How can an antibody grip a largely helical surface where acidic side chains lie beside hydrophobic ones? Burying a carboxylate is costly unless it finds a polar partner, while nonpolar groups need a close fit. The target posing this problem is identified simply as a cytoplasmic protein. All structures and binding effects here are computed, not measured.

Target: MLEIFKKLIGDKKEYRMMMARVAALSEDYQFVFKKIQNYMWNFSTGNGMDMLHIQYELIDLFEAGAAEGRQVLDITGEDVASFADELVANAKTYVSKYREDLNESIMKKLRKK

Starting antibody Fv: VH: QVQLQESGPGLVKPSETLSLTCTVSGFSMSRIYLHWVRQAPGKGLEWLGVILSNGVRKYNTPFTSRLTISVDTSKNQFSLKLSSVTAADTAVYYCARKTIRNTFHWGQGTLVTVSS VL: EIVLTQSPDFQSVTPKEKVTITCRASQSVLSSLHWYQQKPDQSPKLLIKHANTLESGIPSRFSGSGSGTDFTLTINSLEAEDAATYYCQQGTLLSATFGQGTKLEIK

The predicted pose of the binder on its target:
């Protein structure tokens, strides 16, 4: 985890500051954050920068919810995996481009037969 | 396609409350991040705040005492209220949705003039 | 809080020239920096997303570069229709900050 952040951010201090924001949340928020983080890392098909963006988005959402006194499931809903999937989809810009390129190249060739 | 339409009175008297509505159409009822941005004549863009469709909200610091942003999901409407207005609040007001790419899709904007 | 500072505030330019606009963030925004064009009496229009990705339908003379804190919008071979005000923007789903804007005029 830290080594991936060092590659992407280039600043160990920034990683520590990011995790300090998580540590300032309640135990329930921290638990759900770590579960979502682990779930997302299972989708190692994307750019590490996209995953880093998702971490910052998730922290912002949890901090906003906590500031209003909301429980973590009020933010994510009960289908936490669906919530996490939306965050991942929101960040996967380059994956969409590869999908489009795949379809386009196949259709270009096969439709010209 | 998501469409955004601002509406409200074009003229508001000083010290009164500015009230605007943003009607959203052409989307599923998943999470919506609806932002308000304004632009005084000849000036830059100024972010006011955001509301999620579940009611979570965040205001730009200078506006925390005067600004209320709300949502009525049954009507697909987002509302802005800005209290105690002065001439400095004269601006074009935009509602804007953050897209899946984390960029803004803007409404057309509505001019609100604060004058006696 | 993140502050975006654009440079220059104003530039008068001749058609066909190369134009460079910069945006500096007070702290790292990674690649989450976007560029908008705004013409008088219009809503802002997205040009470049995520620092360097051209939005669909935007002419290829527009390009973006940078990451972290220092970002650049470049217009190669300026056209008359590019006279507008340009804004950089950063933010998360729950936040937004705009640069103060750069106004381009045609000589």
């Amino acid at each position: 985890m830290l080594e991936i952040f060092k590659k992407l951010i280039g600043d160990k201090k920034e990683y520590r500051m990011m995790m300090a924001r998580v540590a300032a949340l309640s135990e329930d928020y921290q638990f759900v954050f770590k579960k979502i983080q682990n779930y997302m890392w299972n989708f190692s098909t994307g750019n590490g920068m996209d995953m880093l963006h998702i971490q910052y988005e998730l922290i912002d959402l949890f901090e906003a919810g906590a500031a209003e006194g909301r429980q973590v499931l009020d933010i994510t809903g009960e289908d936490v995996a669906s919530f996490a999937d939306e965050l991942v989809a929101n960040a996967k810009t380059y994956v969409s481009k590869y999908r489009e390129d795949l379809n386009e190249s196949i259709m270009k060739k096969l439709r010209k037969k | 396609q998501v469409q955004l339409q601002e509406s409200g009175p074009g003229l508001v008297k000083p010290s009164e409350t500015l009230s605007l509505t943003c009607t959203v159409s052409g989307f599923s009822m998943s999470r919506i991040y609806l932002h308000w941005v304004r632009q005084a004549p000849g000036k830059g863009l100024e972010w006011l705040g955001v509301i999620l469709s579940n009611g979570v909200r965040k205001y730009n610091t200078p506006f925390t005492s005067r600004l209320t942003i709300s949502v009525d999901t049954s009507k697909n409407q987002f509302s802005l209220k800005l209290s105690s207005v002065t001439a400095a609040d004269t601006a074009v007001y935009y509602c804007a949705r953050k897209t899946i790419r984390n960029t803004f899709h803007w409404g057309q904007g509505t001019l609100v003039t604060v004058s006696s | 809080e993140i502050v975006l500072t654009q440079s220059p505030d104003f530039q008068s330019v001749t058609p066909k020239e190369k134009v460079t606009i910069t945006c500096r963030a007070s702290q790292s925004v990674l690649s989450s920096l976007h560029w908008y064009q705004q013409k008088p009496d219009q809503s802002p229009k997205l040009l470049i997303k995520h620092a360097n990705t051209l939005e669909s339908g935007i002419p290829s003379r527009f390009s973006g570069s940078g990451s972290g804190t220092d970002f650049t919008l470049t217009i190669n071979s300026l056209e008359a229709e590019d006279a507008a005000t340009y804004y950089c923007q950063q933010g998360t789903l729950l936040s937004a900050t705009f640069g103060q804007g750069t106004k381009l005029e045609i000589k």

Antibody residues are marked heavy or light, and numbering is sequential along each chain. Each mutant is made from, and compared with, the incumbent, the best design so far.

## Mutant 1

The starting design has no reliable pose, so its contacts are unknown. What does heavy T99L/light L94Y, which enlarges residues in CDR-H3 and CDR-L3, do?

Result: The pair is computed to be unfavorable and is dropped. The pose stays uncertain, and the two effects cannot be separated.

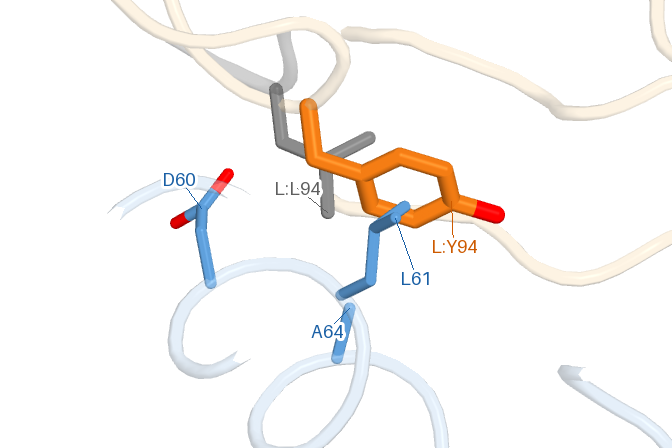
Light L94Y, with the old side chain gray, the new one orange, and target D60, L61 and A64 blue. Throughout, dashed lines are the polar contacts of just the one model drawn; the text counts only contacts that most of the models share.

## Mutant 2

What if heavy R31G/light L30G strips side chains with no known partners from CDR-H1 and CDR-L1?

Result: This mutant is expected to be a weaker binder. Glycine may loosen the loops, but there is no dependable pose to check.

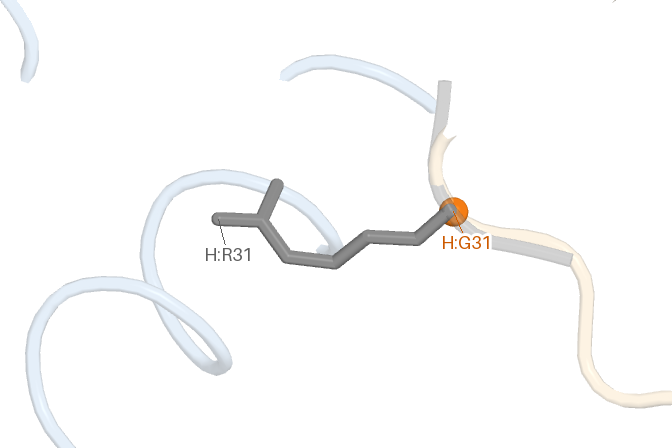
Heavy R31G, with the old binder overlaid on the new pose and no target residue close enough to draw.

## Mutant 3

Heavy V56, in CDR-H2, has no assignable contacts. How does the longer, polar side chain of heavy V56Q fare?

Result: It is expected to reduce affinity. With the placement unresolved, the cause is unclear.

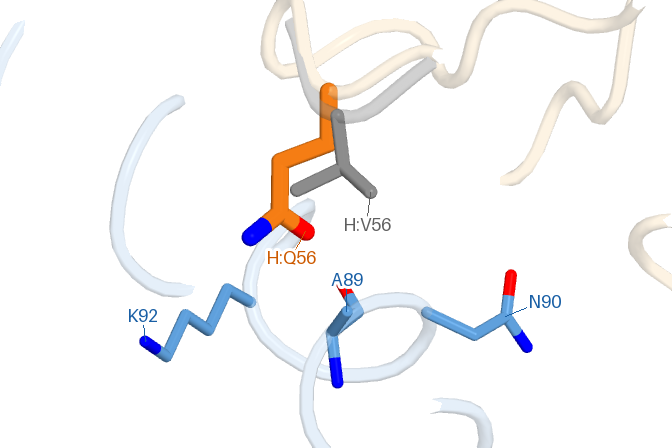
Heavy V56Q near target A89, N90 and K92, with the old binder overlaid on the new pose.

## Mutant 4

Heavy R101S removes a CDR-H3 charge whose partners are unknown. What follows?

Result: The mutation is computed to be unfavorable. Positive charge may suit this acidic surface, though no trustworthy pose confirms it.

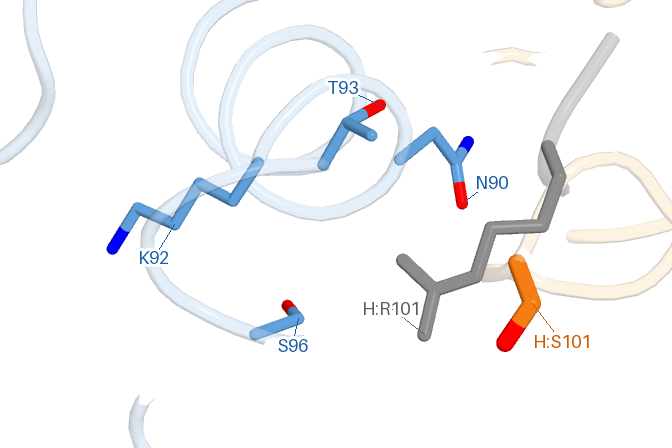
Heavy R101S near target N90, K92, T93 and S96.

## Mutant 5

What about heavy R31S alone, which puts a small hydroxyl side chain at this still unplaced position?

Result: A weaker binder is expected. Contacts remain unreadable, but arginine's length or charge probably contributes.

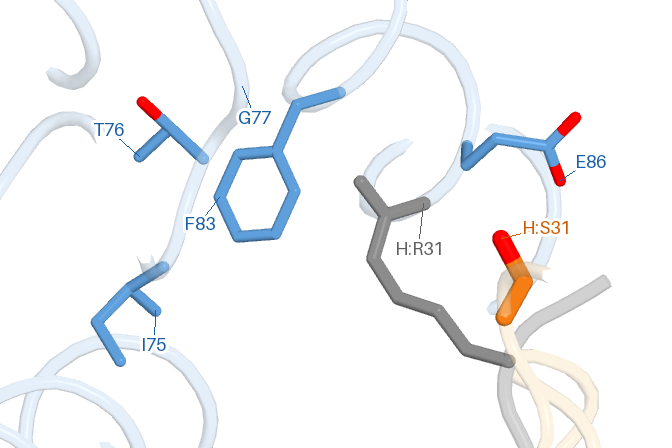
Heavy R31S near target T76, F83 and E86.

## Mutant 6

Heavy N102, in CDR-H3, also lacks defined partners. What does heavy N102Y do?

Result: Tyrosine is expected to reduce affinity. The ring may fit less well than a small amide, although the pose is too uncertain to tell.

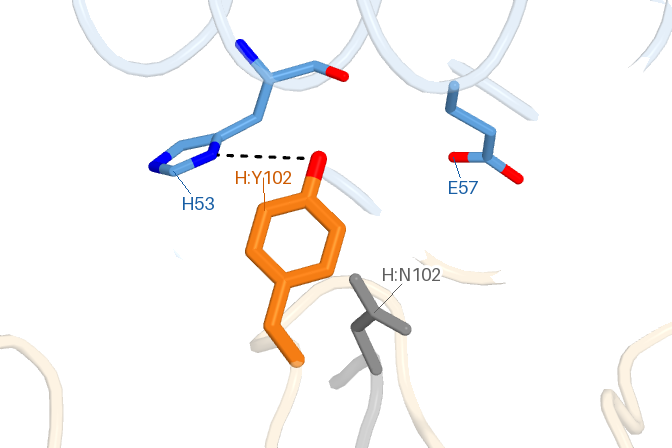
Heavy N102Y near target H53 and E57.

## Mutant 7

Heavy R101D reverses a charge whose contacts are still undefined. How does it compare?

Result: The reversal is computed to be unfavorable, again without a settled pose. Serine and aspartate both fall short, suggesting a preference for arginine.

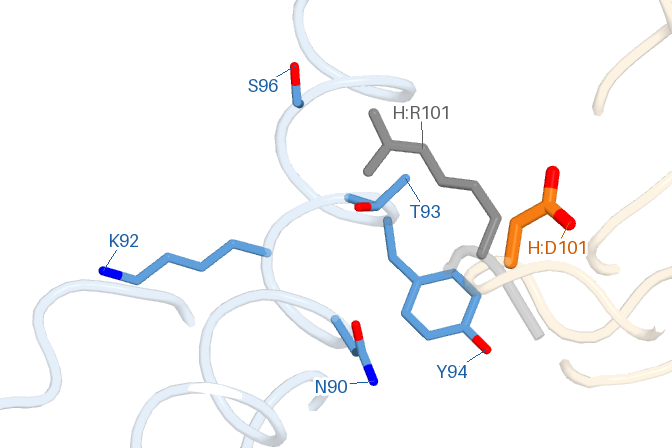
Heavy R101D near target N90, K92, T93 and S96.

## Mutant 8

Light L30K puts a positive charge in place of a CDR-L1 leucine with no established contacts. What is the effect?

Result: Lysine is expected to reduce affinity, and the start remains the incumbent. No firm pose explains this, but added positive charge is apparently not enough.

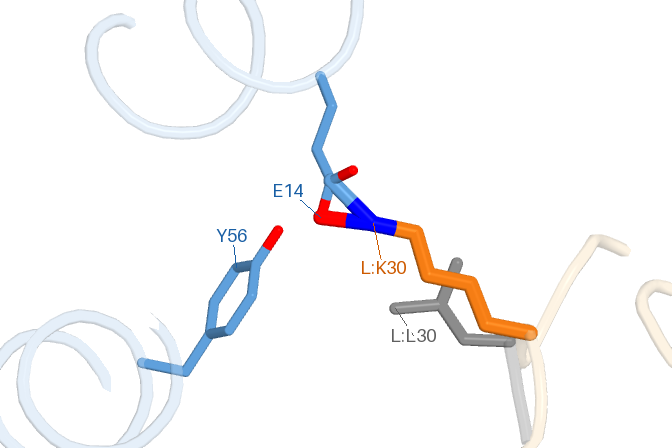
Light L30K near target E14 and Y56, with the old binder overlaid on the new pose.

## Mutant 9

Light H50, in CDR-L2, has no known partner. What happens when light H50V makes it smaller and nonpolar?

Result: The mutant is expected to be a far stronger binder and becomes the incumbent. The complex now has a credible pose, yet light V50 makes no consistent target contact. Direct contacts therefore do not explain the gain; removing histidine may relieve crowding or let neighboring loops settle.

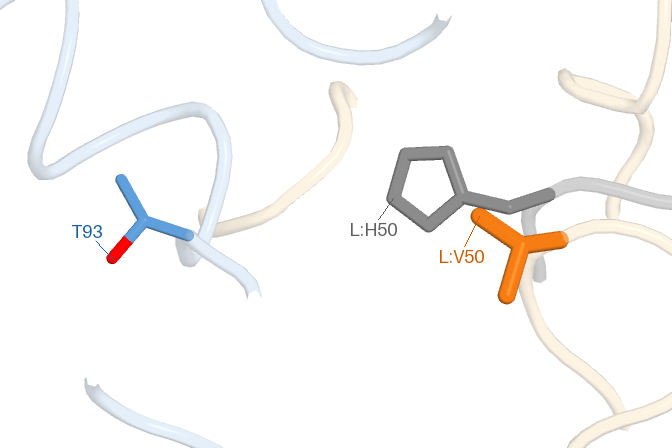
Light H50V near target T93.

## Mutant 10

Heavy I100, in CDR-H3, only grazes target N90. What does heavy I100R do?

Result: It is expected to enhance affinity and is carried forward. Heavy R100 hydrogen-bonds to the backbone of target A89. Arginine probably helps by offering both reach and donor groups, which isoleucine lacks.

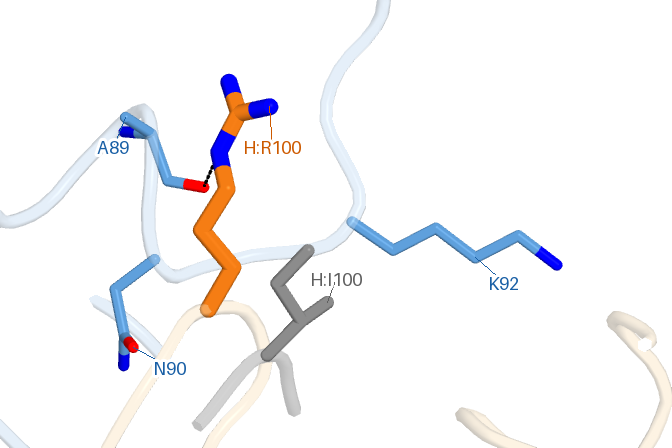
Heavy I100R near target A89, N90 and K92.

## Mutant 11

Heavy S30, in CDR-H1, brushes target E86. Light L93, in CDR-L3, rests against target E57 and hydrogen-bonds to it through its own backbone. How does heavy S30D/light L93I fare?

Result: The pair is computed to be strongly unfavorable and is discarded. Heavy D30 has no lasting contact, while light I93 keeps the backbone bond but leans on target L61 instead. Heavy G55 gains a backbone bond to target R70. Repulsion from target E86 or altered packing could be responsible; this mutant cannot distinguish them.

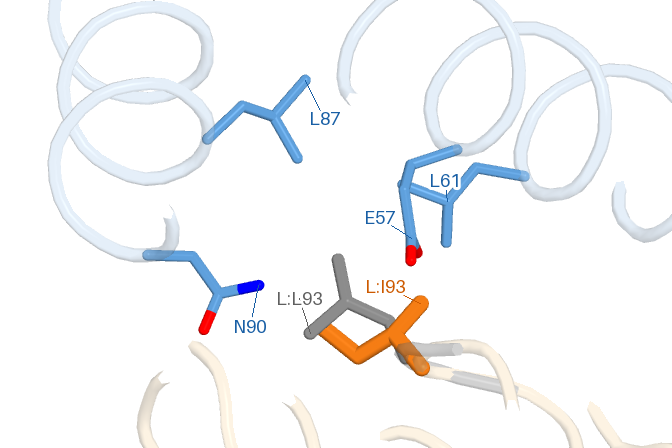
Light L93I near target E57, L61, L87 and N90.

## Mutant 12

What does light L93I do alone, replacing the leucine that lies against target E57?

Result: A much weaker binder is expected, so this mutation suffices for a large loss. Light I93 keeps both the packing and the backbone bond with target E57, while heavy R100 loses its bond to target A89. The local contacts do not explain the drop. Isoleucine branches closer to the backbone, which may shift how the loops sit.

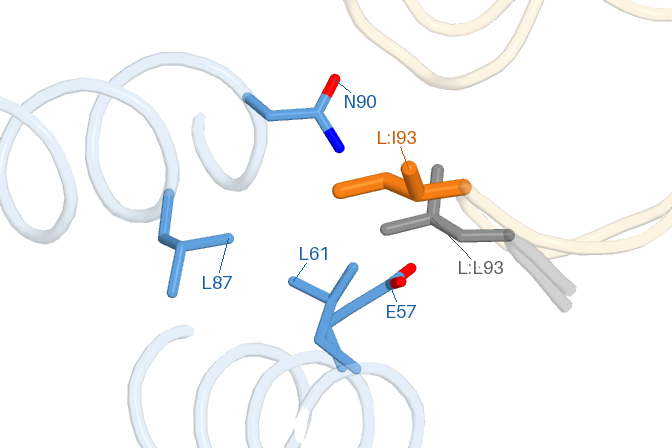
Light L93I alone, with target E57, L61, L87 and N90.

## Mutant 13

Heavy S30 has only a glancing contact with target E86. What does heavy S30R change?

Result: It is computed to be roughly neutral, so serine stays. Heavy R30 forms a salt bridge with target E86 and a hydrogen bond to target S82, and heavy R31 gains packing against target E86. However, heavy R100 loses its bond to target A89. The gains and losses may cancel.

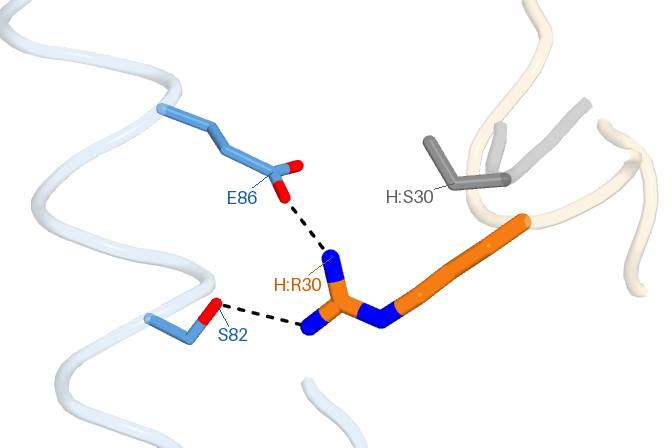
Heavy S30R near target S82 and E86.

## Mutant 14

Light S32, in CDR-L1, just reaches target H53. What comes of light S32E?

Result: Affinity is expected to change little, and the incumbent stands. Light E32 finds no stable partner and may simply face solvent. Heavy R31 again gains packing against target E86, without evident benefit.

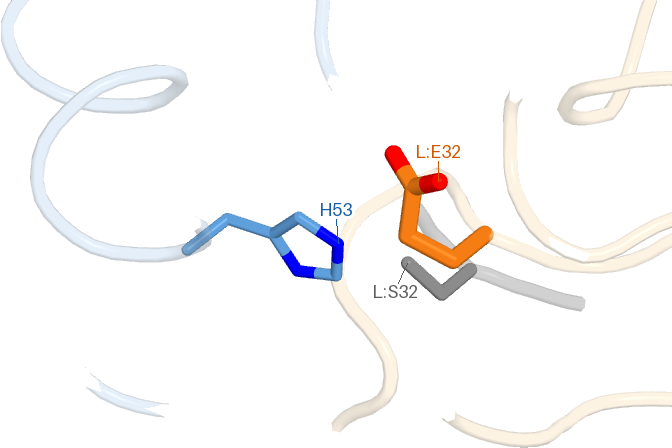
Light S32E near target H53.

## Mutant 15

Heavy R31 hydrogen-bonds to the backbone of target T76, lies against target F83 and forms a salt bridge with target E86. Heavy G55, in CDR-H2, skims target E68 and R70. What does heavy R31L/G55D do?

Result: The pair is expected to reduce affinity sharply and is not kept. The pose becomes unreliable. Leucine cannot supply arginine's polar bonds, and aspartate may strain the loop or repel target E68, so either could contribute.

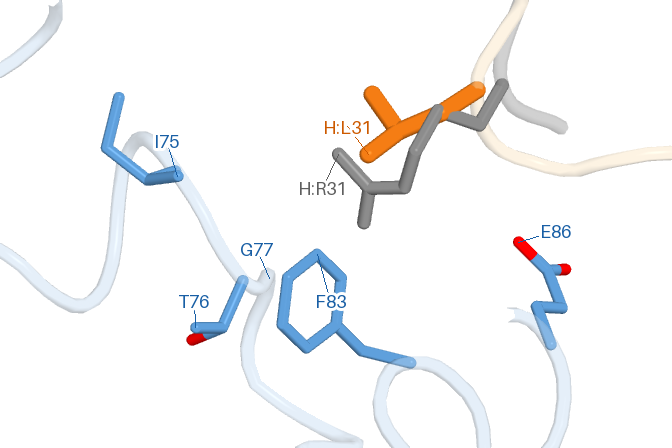
Heavy R31L near target T76, F83 and E86.

## Mutant 16

Heavy R31 engages target T76, F83 and E86, while the backbone of heavy R101 hydrogen-bonds with target N90. How does heavy R31W/R101D compare?

Result: It is computed to be highly unfavorable, and both arginines stay. Heavy W31 lies against target F83 and E86 without the polar bonds, and heavy D101 touches target T93 instead of bonding to N90. CDR-H2 contacts also rearrange: heavy N54 switches from the backbone of target D74 to that of I75, and heavy R57 loses its backbone bond to target E68. Lost polar anchoring is a plausible cause, though the blame cannot be divided.

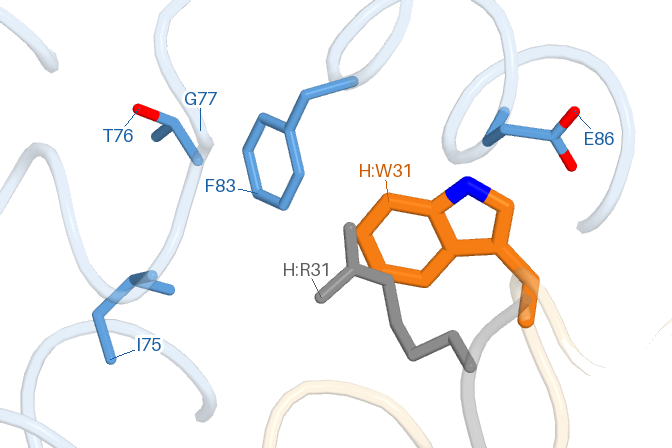
Heavy R31W near target T76, F83 and E86.

## Mutant 17

Heavy M29, in CDR-H1, makes no persistent target contact, and heavy L52, in CDR-H2, lightly touches target L61. What does heavy M29Y/L52N do?

Result: This mutant is expected to be a stronger binder and becomes the incumbent. Heavy Y29 and N52 merely graze target E86 and L61, respectively. However, heavy S30 and R31 now press against target E86, and heavy R31 adds a backbone bond to it. Heavy N54 loses its bond to target D74, and heavy V56 its packing against target A64 and R70. The benefit may come from reseating CDR-H1, but neither mutation can be credited alone.

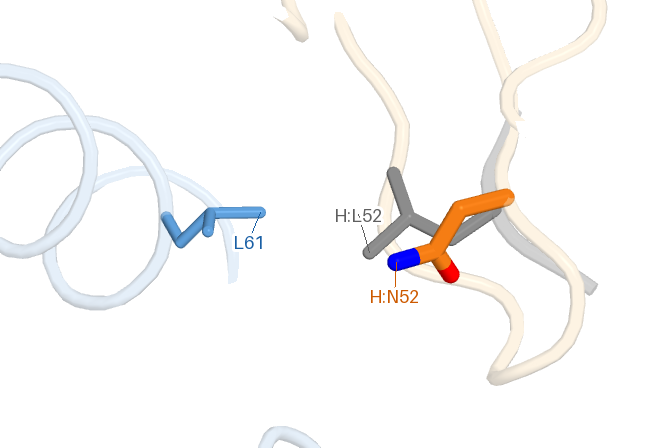
Heavy L52N near target L61, with the old binder overlaid on the new pose.

## What the target wants

The best design is mutant 17, which carries heavy M29Y/L52N/I100R and light H50V. Its interface is confidently modelled, and it is expected to be a far stronger binder than the start.

Final design: VH: QVQLQESGPGLVKPSETLSLTCTVSGFSYSRIYLHWVRQAPGKGLEWLGVINSNGVRKYNTPFTSRLTISVDTSKNQFSLKLSSVTAADTAVYYCARKTRRNTFHWGQGTLVTVSS VL: EIVLTQSPDFQSVTPKEKVTITCRASQSVLSSLHWYQQKPDQSPKLLIKVANTLESGIPSRFSGSGSGTDFTLTINSLEAEDAATYYCQQGTLLSATFGQGTKLEIK

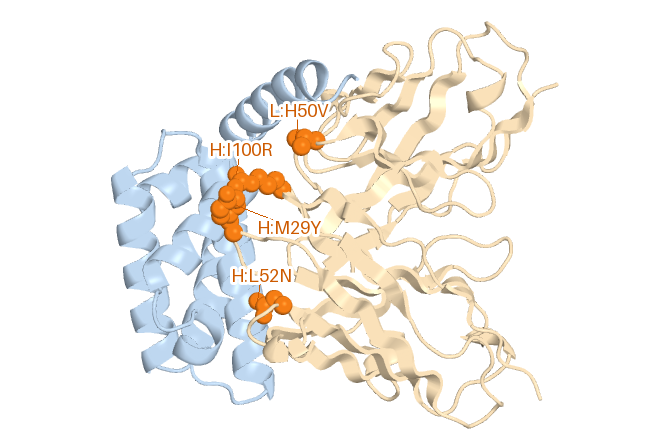
The final complex, with the target pale blue, the binder pale orange, and side chains that differ from the start as orange spheres.

The predictions favor hydrogen-bond donors and positive charges at specific places. Heavy R31 spans target T76, F83 and E86, heavy R100 reaches the backbone of target A89, and heavy R57, never varied, pairs with target E68. Arginine is also preferred at heavy 101, although its bonds to target N90 use its backbone. Heavy 102 suits a small amide, which links target H53, E57 and N90.

Around these polar anchors, the models favor leucine at light 93, against target E57, and at light 30, against target M49, along with valine at heavy 56, against target I75. Heavy Y33 and light L94 cover target L61. Valine at light 50 and the heavy Y29/N52 pair appear to help indirectly.

The predictions argue against replacing heavy R31 or R101, putting a bulky ring at heavy 102, or using isoleucine at light 93. They also show no net reward for an extra salt bridge from heavy 30, so each new contact should be weighed against what changes elsewhere.